# Fitting a minibinder to 2-C-methyl-D-erythritol 2,4-cyclodiphosphate synthase

How does a small protein grip a surface whose nonpolar side chains are mostly short and surrounded by charges? This site on 2-C-methyl-D-erythritol 2,4-cyclodiphosphate synthase from Methylobacteriaceae poses that problem. An alanine-rich helix offers shallow patches between acidic and basic residues, and a neighbouring strand and loop add isoleucine, arginine and proline. All structures and binding outcomes here come from computation, and none has been measured.

Target sequence, possibly a single domain: MTTYLTRLGTGFDVHAFTEGDHVWLGGIRIPADRGVLAHSDGDVALHALTDALLGAIADGDIGTHFPPSDEQWRGASSDRFLAHACDLVRARGGKIDHLDITVLAEAPRIGAHREAIRARIAEIANVPLTSVSIKATTTEKLGFVGRAEGLAAQAAATVRLPEIDLATADETAERRS

Starting binder, 63 residues: VLTFEELMENPKYRELYEKALALLRQGRAAGEEAIEAMYEEMMANGLSKDNAAVIMARAYRDQ

Backbone model:
Amino acid sequence: MTTYLTRLGTGFDVHAFTEGDHVWLGGIRIPADRGVLAHSDGDVALHALTDALLGAIADGDIGTHFPPSDEQWRGASSDRFLAHACDLVRARGGKIDHLDITVLAEAPRIGAHREAIRARIAEIANVPLTSVSIKATTTEKLGFVGRAEGLAAQAAATVRLPEIDLATADETAERRS
Amino acid sequence: VLTFEELMENPKYRELYEKALALLRQGRAAGEEAIEAMYEEMMANGLSKDNAAVIMARAYRDQ
């Protein structure tokens, strides 16, 4: 019987708007009267969630794992970043329990797209739909979100890691050296 | 919850997928009400909300 300890990570990401006709958000393309300024697809929700998962296993952030200078990840879509973070959780014997995202934007509105976003994230992360929640809010015309200068996402992820992995891995490695 | 591939074994659900795809290809002209009506049509045809979401997510990808 494996004993697990619960771990929480959070993430936060922001991108500026630019000219365009769509926004990638939560792994889907949403028609909009603008685009997102980014080197990638600019998916703030997937980026924040990737950071949340890496934080939950105490393994850095998206910049540590997916630097633009690394040819393997240069130009990669954000779903590949999220999938890799999920693989890292599972490689440690971990389980992904819940994924919770808040999108901060005046536009685009995500209400009608919410279920499709949940389904896409659940597919990428290989978790049940009931483990994925997405919410949206405006900032009441305040700040850069309220001025429609960009959008932001905040994410939280809960995972379970084996107690043995957390307590003994470094000790075992040192003994062998 | 079924995979998209499993859902497409049913010709009626394949027709609903094609409708959703055509709707989303209208871009911003589709509007939120039309998307919500698409979900309601899917559920009226026997799809659970979760399985409708699977079909819609694929249509968003393929538009």

At the outset, the binder's third and fourth helices lie against the target helix, with binder Tyr60 reaching across to the strand. Each round alters the best design so far and is compared with it. Residues belong to the binder unless marked as the target's.

## Round 1

Glu32→Ile/Val54→Glu/Arg58→Phe/Tyr60→Ser makes predicted binding far weaker, and the starting design stays.

The variant has no reliable placement on the target, so only the old contacts offer clues. Glu32 rests against target Ala112, while Val54 and Arg58 merely graze the site. Tyr60 lies against target Ile28, His113 and Ala116 and hydrogen-bonds to that histidine. Serine cannot span this patch, a plausible cost, although any of the four changes could contribute.

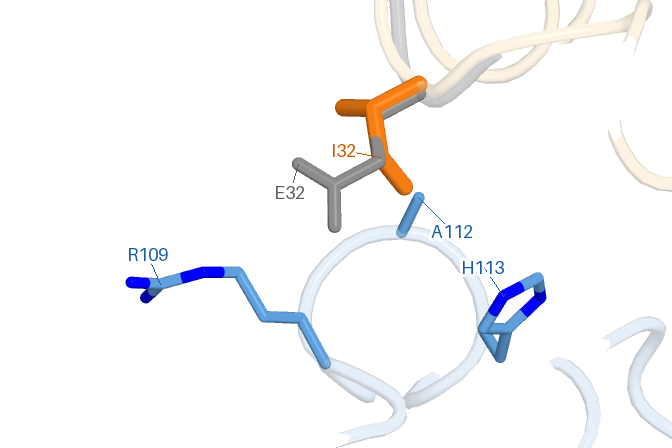
Glu32→Ile laid onto the earlier pose near target Arg109, Ala112 and His113, with the old side chain gray, the new one orange and target residues blue. Here and below, any dashes link polar atoms that lie close in one sampled model; the text follows the consensus of the predictions, so the two can differ.

## Round 2

Gly27→Pro brings a predicted loss and is dropped.

Gly27 sits in a loop and only brushes target Pro31. With proline there, the binder's position becomes uncertain. Glycine permits backbone angles that proline forbids, so the loop may need that freedom here.

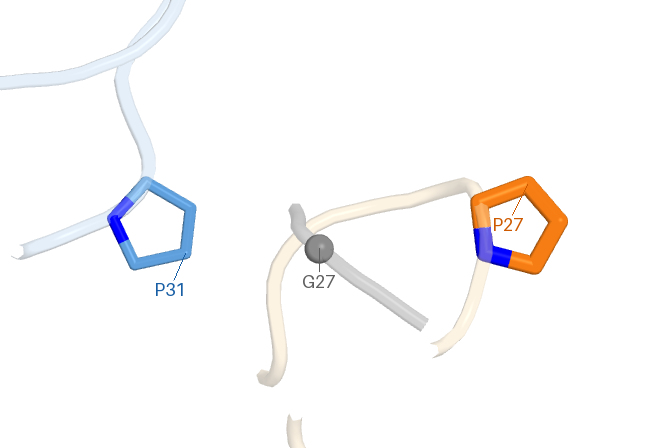
Gly27→Pro superimposed on the earlier pose beside target Pro31.

## Round 3

With Val1→Phe/Tyr39→His/Ala57→Gln/Arg58→Gln, predicted binding is much weaker, so the set is discarded.

No dependable complex emerges. In the starting design, Val1 touches target Leu129, and Tyr39 leans on target Glu115 while hydrogen-bonding to the backbone of target Ala116. Ala57, in helix 4, faces target Ala116 and Ala119. Alanine against alanine lets helices approach closely, and glutamine could wedge them apart, but its effect is not isolated.

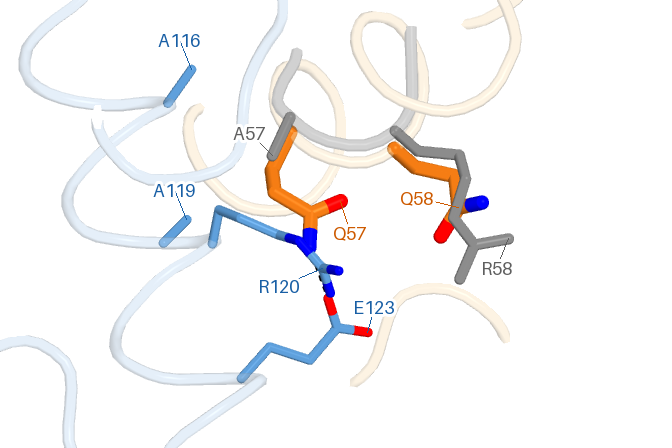
Ala57→Gln and Arg58→Gln with target Ala116, Ala119, Arg120 and Glu123.

## Round 4

Glu9→Val leaves predicted binding about the same and is not adopted.

Neither side chain makes lasting contact with the target from this position in helix 1. Elsewhere, Tyr39 loses its packing against target Glu115 at no evident cost.

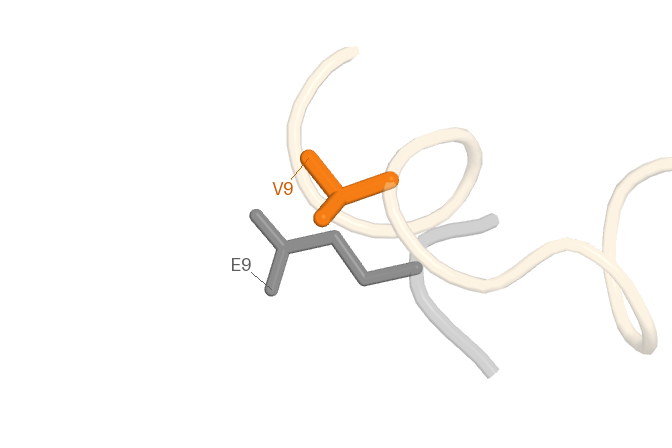
Glu9→Val, with no target residue near enough to draw.

## Round 5

Predicted binding is essentially unchanged by Ile35→Leu, and isoleucine stays.

Both isomers reach from helix 3 to target Ala112. That small methyl group apparently accepts either branching pattern in a hydrophobic partner of this size.

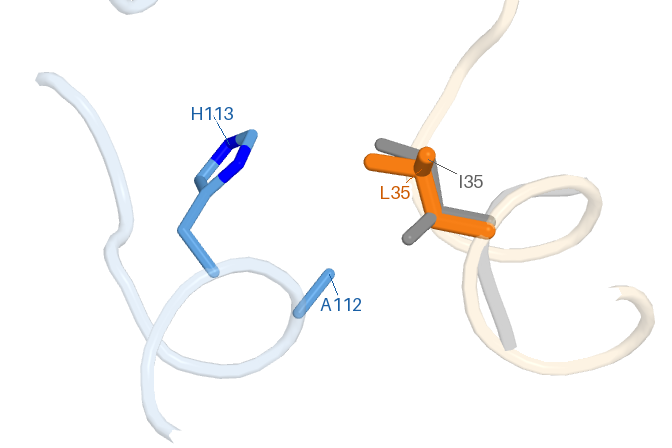
Ile35→Leu beside target Ala112 and His113.

## Round 6

Arg28→Lys/Glu32→Pro/Val54→Leu/Tyr60→Ile produces a large predicted loss and is set aside.

The model cannot place this variant with confidence. Arg28 had lain against target Pro31 and Ala32, and lysine keeps its charge. The likelier suspects are proline, which can disturb helix 3, and isoleucine at 60, which has neither tyrosine's ring nor a group to hydrogen-bond with target His113.

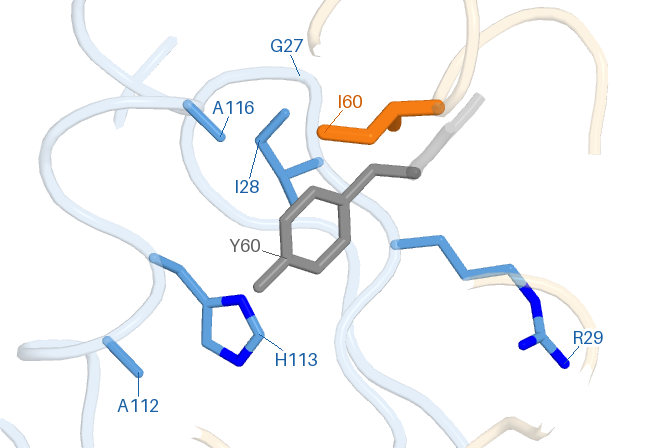
Tyr60→Ile among target Ile28, Arg29, His113 and Ala116.

## Round 7

After Arg28→Tyr/Asp50→Lys/Ala57→Phe/Tyr60→Thr, predicted binding is far weaker, and the starting design remains.

Asp50 touches target Leu129 and sits near the like charge of target Glu115, so lysine might seem a sensible replacement. Any benefit is hidden, because the variant finds no convincing pose. Phenylalanine at 57 could crowd the target helix, while threonine at 60 gives up the aromatic surface.

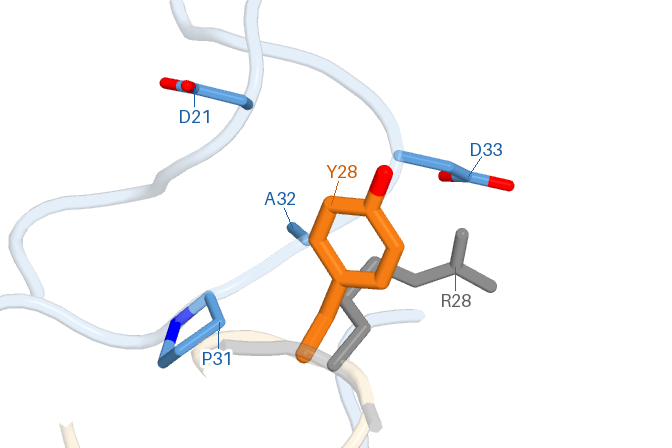
Arg28→Tyr laid onto the earlier pose near target Pro31, Ala32 and Asp33.

## Round 8

Glu18→Arg/Arg28→Pro/Tyr39→Glu/Gln63→Ala weakens predicted binding, and the combination is not kept.

The new contacts cannot be read from the uncertain complex. Glu18 was off the interface, but Tyr39 lay against target Glu115, where another glutamate could be repelled. Gln63 hydrogen-bonded to the backbone of target Arg29, which an alanine side chain cannot do. The result gives no verdict on any single change.

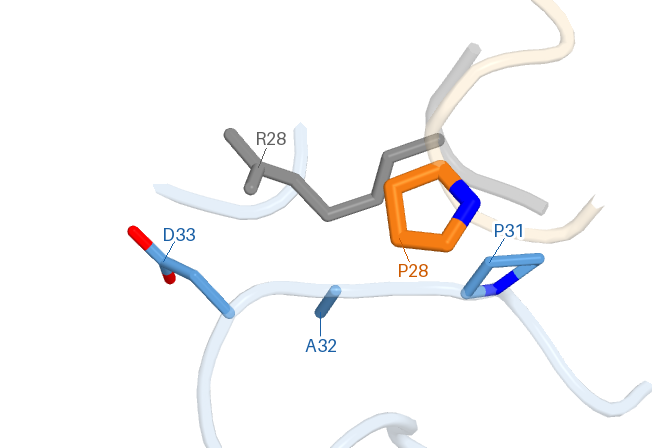
Arg28→Pro with target Pro31, Ala32 and Asp33.

## Round 9

Lys49→Asn makes little difference to predicted binding, so lysine is retained.

Lys49 extends from helix 4 to lie against target Glu115, which the shorter, neutral asparagine hardly reaches. Although the original pair carries opposite charges, it seems to contribute little, perhaps because water competes for both side chains.

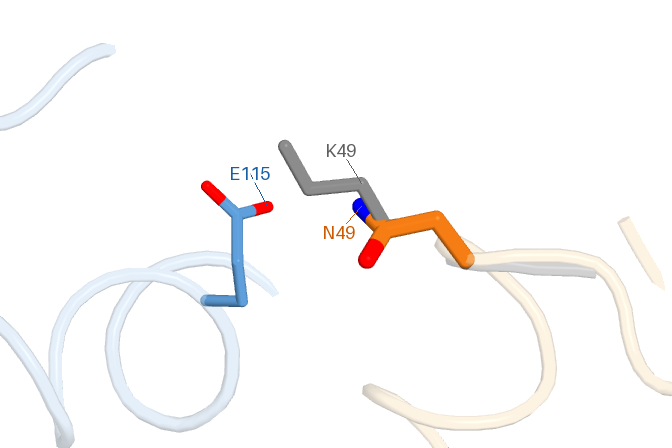
Lys49→Asn near target Glu115.

## Round 10

Arg28→Pro alone gives a predicted gain, and the variant becomes the best design so far.

Proline keeps arginine's contacts with target Pro31 and Ala32, and Gln63 now also settles against target Pro31. The compact ring may steady the binder loop while suiting these nonpolar partners. The predicted loss in round 8 therefore probably came from the accompanying changes.

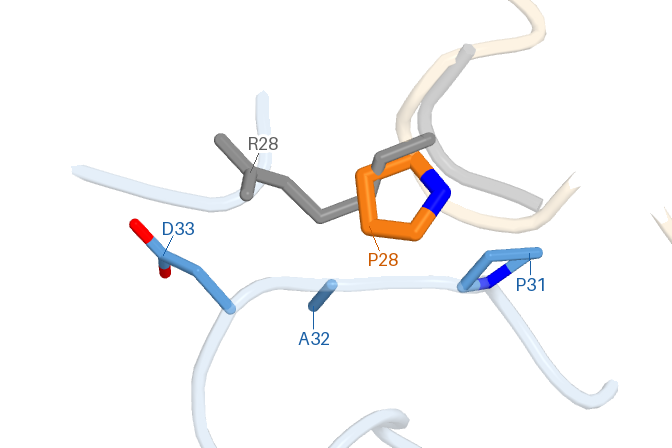
Arg28→Pro next to target Pro31, Ala32 and Asp33.

## Round 11

Predicted binding is weaker with Gln63→Glu, and the round 10 design stands.

The terminal glutamine hydrogen-bonds to the backbone of target Arg29 and touches target Pro31, whereas glutamate only skims the arginine. An acid near arginine looks attractive, but glutamate lacks the amide's hydrogen-bond donor, which may matter more. Pro28 also loses target Ala32, and Glu32 loses a salt bridge to target Arg109, although Ala57 picks up target Ala119.

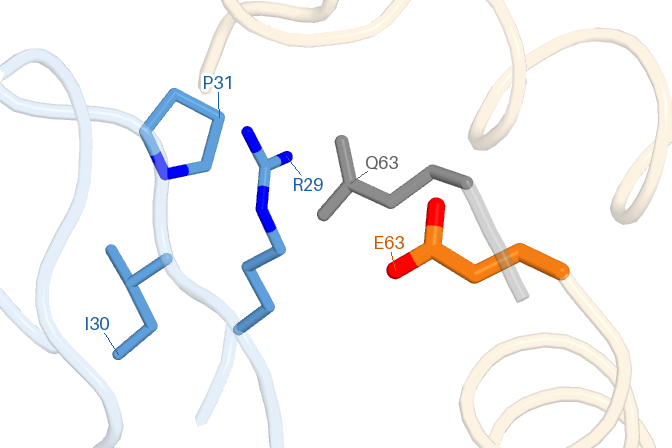
Gln63→Glu with target Arg29, Ile30 and Pro31.

## Round 12

Leu2→Lys/Glu9→Val/Glu40→Asp/Met43→Glu makes predicted binding far stronger, and all four changes join Pro28 in the best design so far.

None of these positions, in the opening loop and helices 1 and 3, steadily touches the target before or after. Elsewhere, Arg61 comes to rest against target Arg120, Asp50 is no longer close to the like-charged target Glu115, and Arg58 gives up a salt bridge to target Glu123.

These shifts suggest a subtle reseating of helix 4, but the contacts do not explain so large a predicted gain. Glu9→Val was neutral by itself in the starting design, and no single change can take the credit.

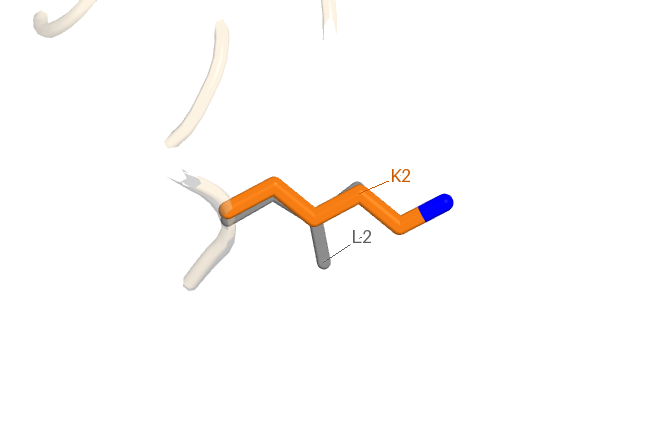
Leu2→Lys, with no target residue within drawing distance.

## Round 13

A large predicted loss follows Glu32→Ser/Asp50→Glu/Val54→Ala/Arg61→Lys, so the round 12 design is kept.

Arg61 lies against target Arg120 and forms a salt bridge with target Glu123. Lysine loses both interactions yet remains near the positive charge of target Arg120. Arginine's flat guanidinium group can stack on another arginine while pairing with a carboxylate, which may explain its fit.

Other changes could share the blame. Ser32 scarcely reaches target Ala112, although positions 50 and 54 keep their contacts. Val1 also leaves target Leu129, and Lys49 leaves target Glu115.

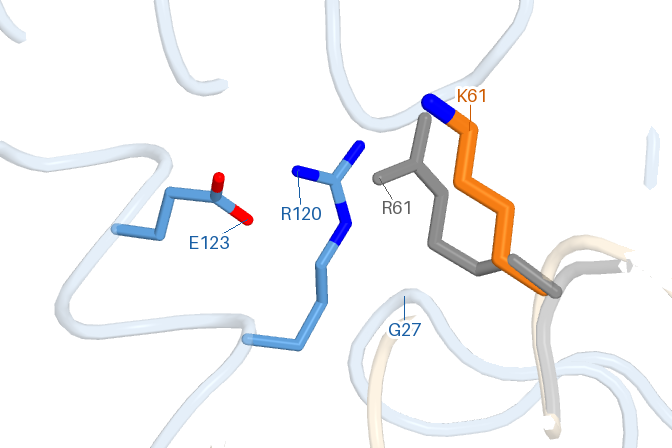
Arg61→Lys with target Arg120 and Glu123.

## Round 14

Glu32→Val/Tyr39→Asp/Lys49→Arg/Gln63→Lys sharply weakens predicted binding and is not carried forward.

The variant lacks a trustworthy pose. In the best design so far, Gln63 hydrogen-bonds to both the backbone and side chain of target Arg29. Lysine would put a positive charge beside that arginine, and Asp39 a negative one beside target Glu115. Either mismatch could contribute.

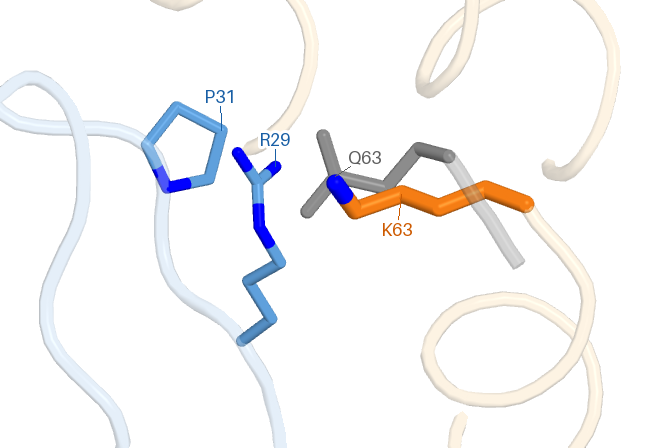
Gln63→Lys near target Arg29 and Pro31.

## Round 15

Predicted binding is much weaker with Glu18→Arg/Ala34→Gly/Glu36→Asp/Asp40→Glu, and the round 12 design remains.

These positions have no persistent target contacts in either version. Yet Arg61 loses its packing on target Arg120, Gln63 loses its hydrogen bond to the side chain of target Arg29, and the salt bridge from Arg58 to target Glu123 returns. This partly reverses round 12, as does restoring Glu40. Glycine and aspartate may also loosen helix 3, but the cause is unresolved.

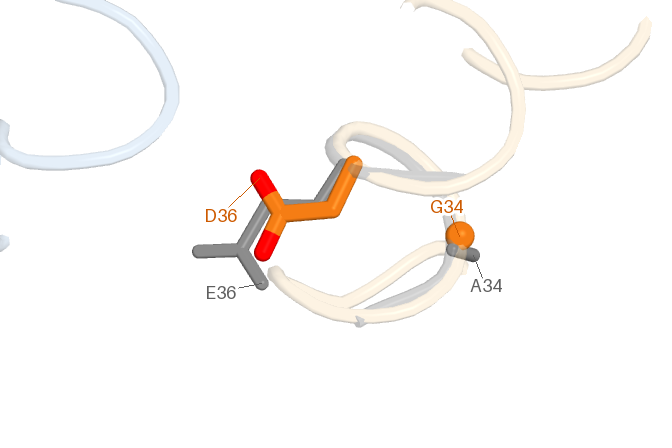
Glu36→Asp and Ala34→Gly, with no target residue close enough to show.

## Round 16

Glu32→Tyr/Ile35→Val/Lys49→Arg/Ala53→Thr gives a large predicted loss and is discarded.

Glu32 and Ile35 had covered target Ala112, while Lys49 and Ala53 met target Glu115. The variant's placement is too uncertain to interpret. Reshaping both patches at once may spoil the fit, particularly if threonine crowds the space that alanine occupied.

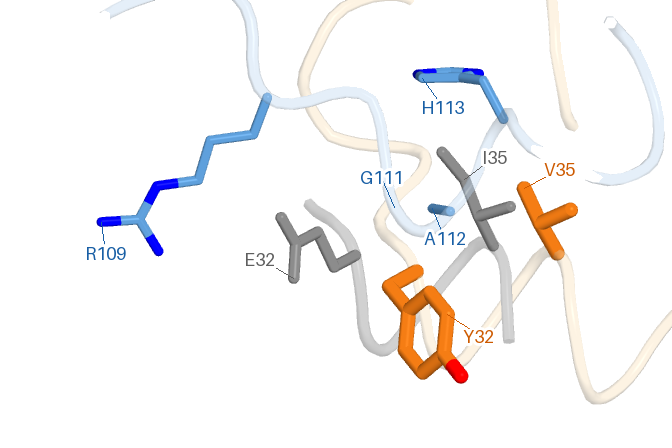
Glu32→Tyr and Ile35→Val near target Arg109, Ala112 and His113.

## What this target wants

The overall best is the round 12 design, carrying Leu2→Lys/Glu9→Val/Arg28→Pro/Glu40→Asp/Met43→Glu. Its predicted binding is far stronger than the starting design's, and its interface is modelled with confidence.

Final sequence: VKTFEELMVNPKYRELYEKALALLRQGPAAGEEAIEAMYDEMEANGLSKDNAAVIMARAYRDQ

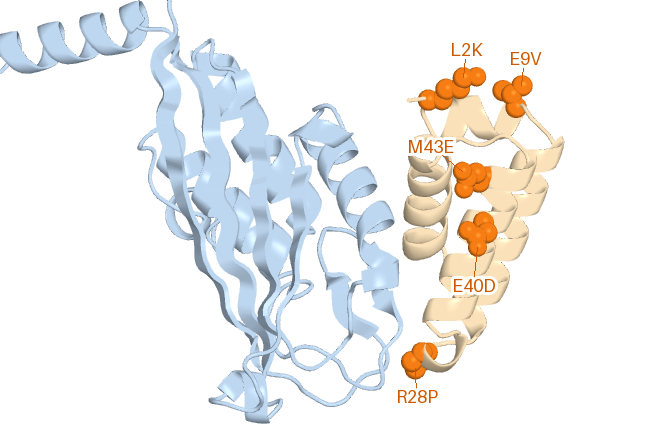
The final complex, with the target pale blue, the binder pale orange and side chains that differ from the start as orange spheres.

Beside the target's strand and loop, the predictions favor flexible Gly27, compact Pro28 against target Pro31 and Ala32, and the amide of Gln63 at target Arg29. These preferences rest on single changes.

Along the target helix, they favor aromatic, hydrogen-bonding Tyr60 at target His113, small alanines at 53 and 57, Tyr39 over target Glu115, and Arg61 between target Arg120 and Glu123. That evidence comes from combined changes and is less certain. Target Ala112 is covered by Glu32 and either isoleucine or leucine at 35, while Val1 and Asp50 meet target Leu129. Position 49 tolerates asparagine.

The predictions argue against proline at 27 and glutamate at 63, and more tentatively against bulk at 57, acids at 39 and losing the ring at 60. They also favor keeping the round 12 changes together, since residues away from the interface can strongly affect modelled binding.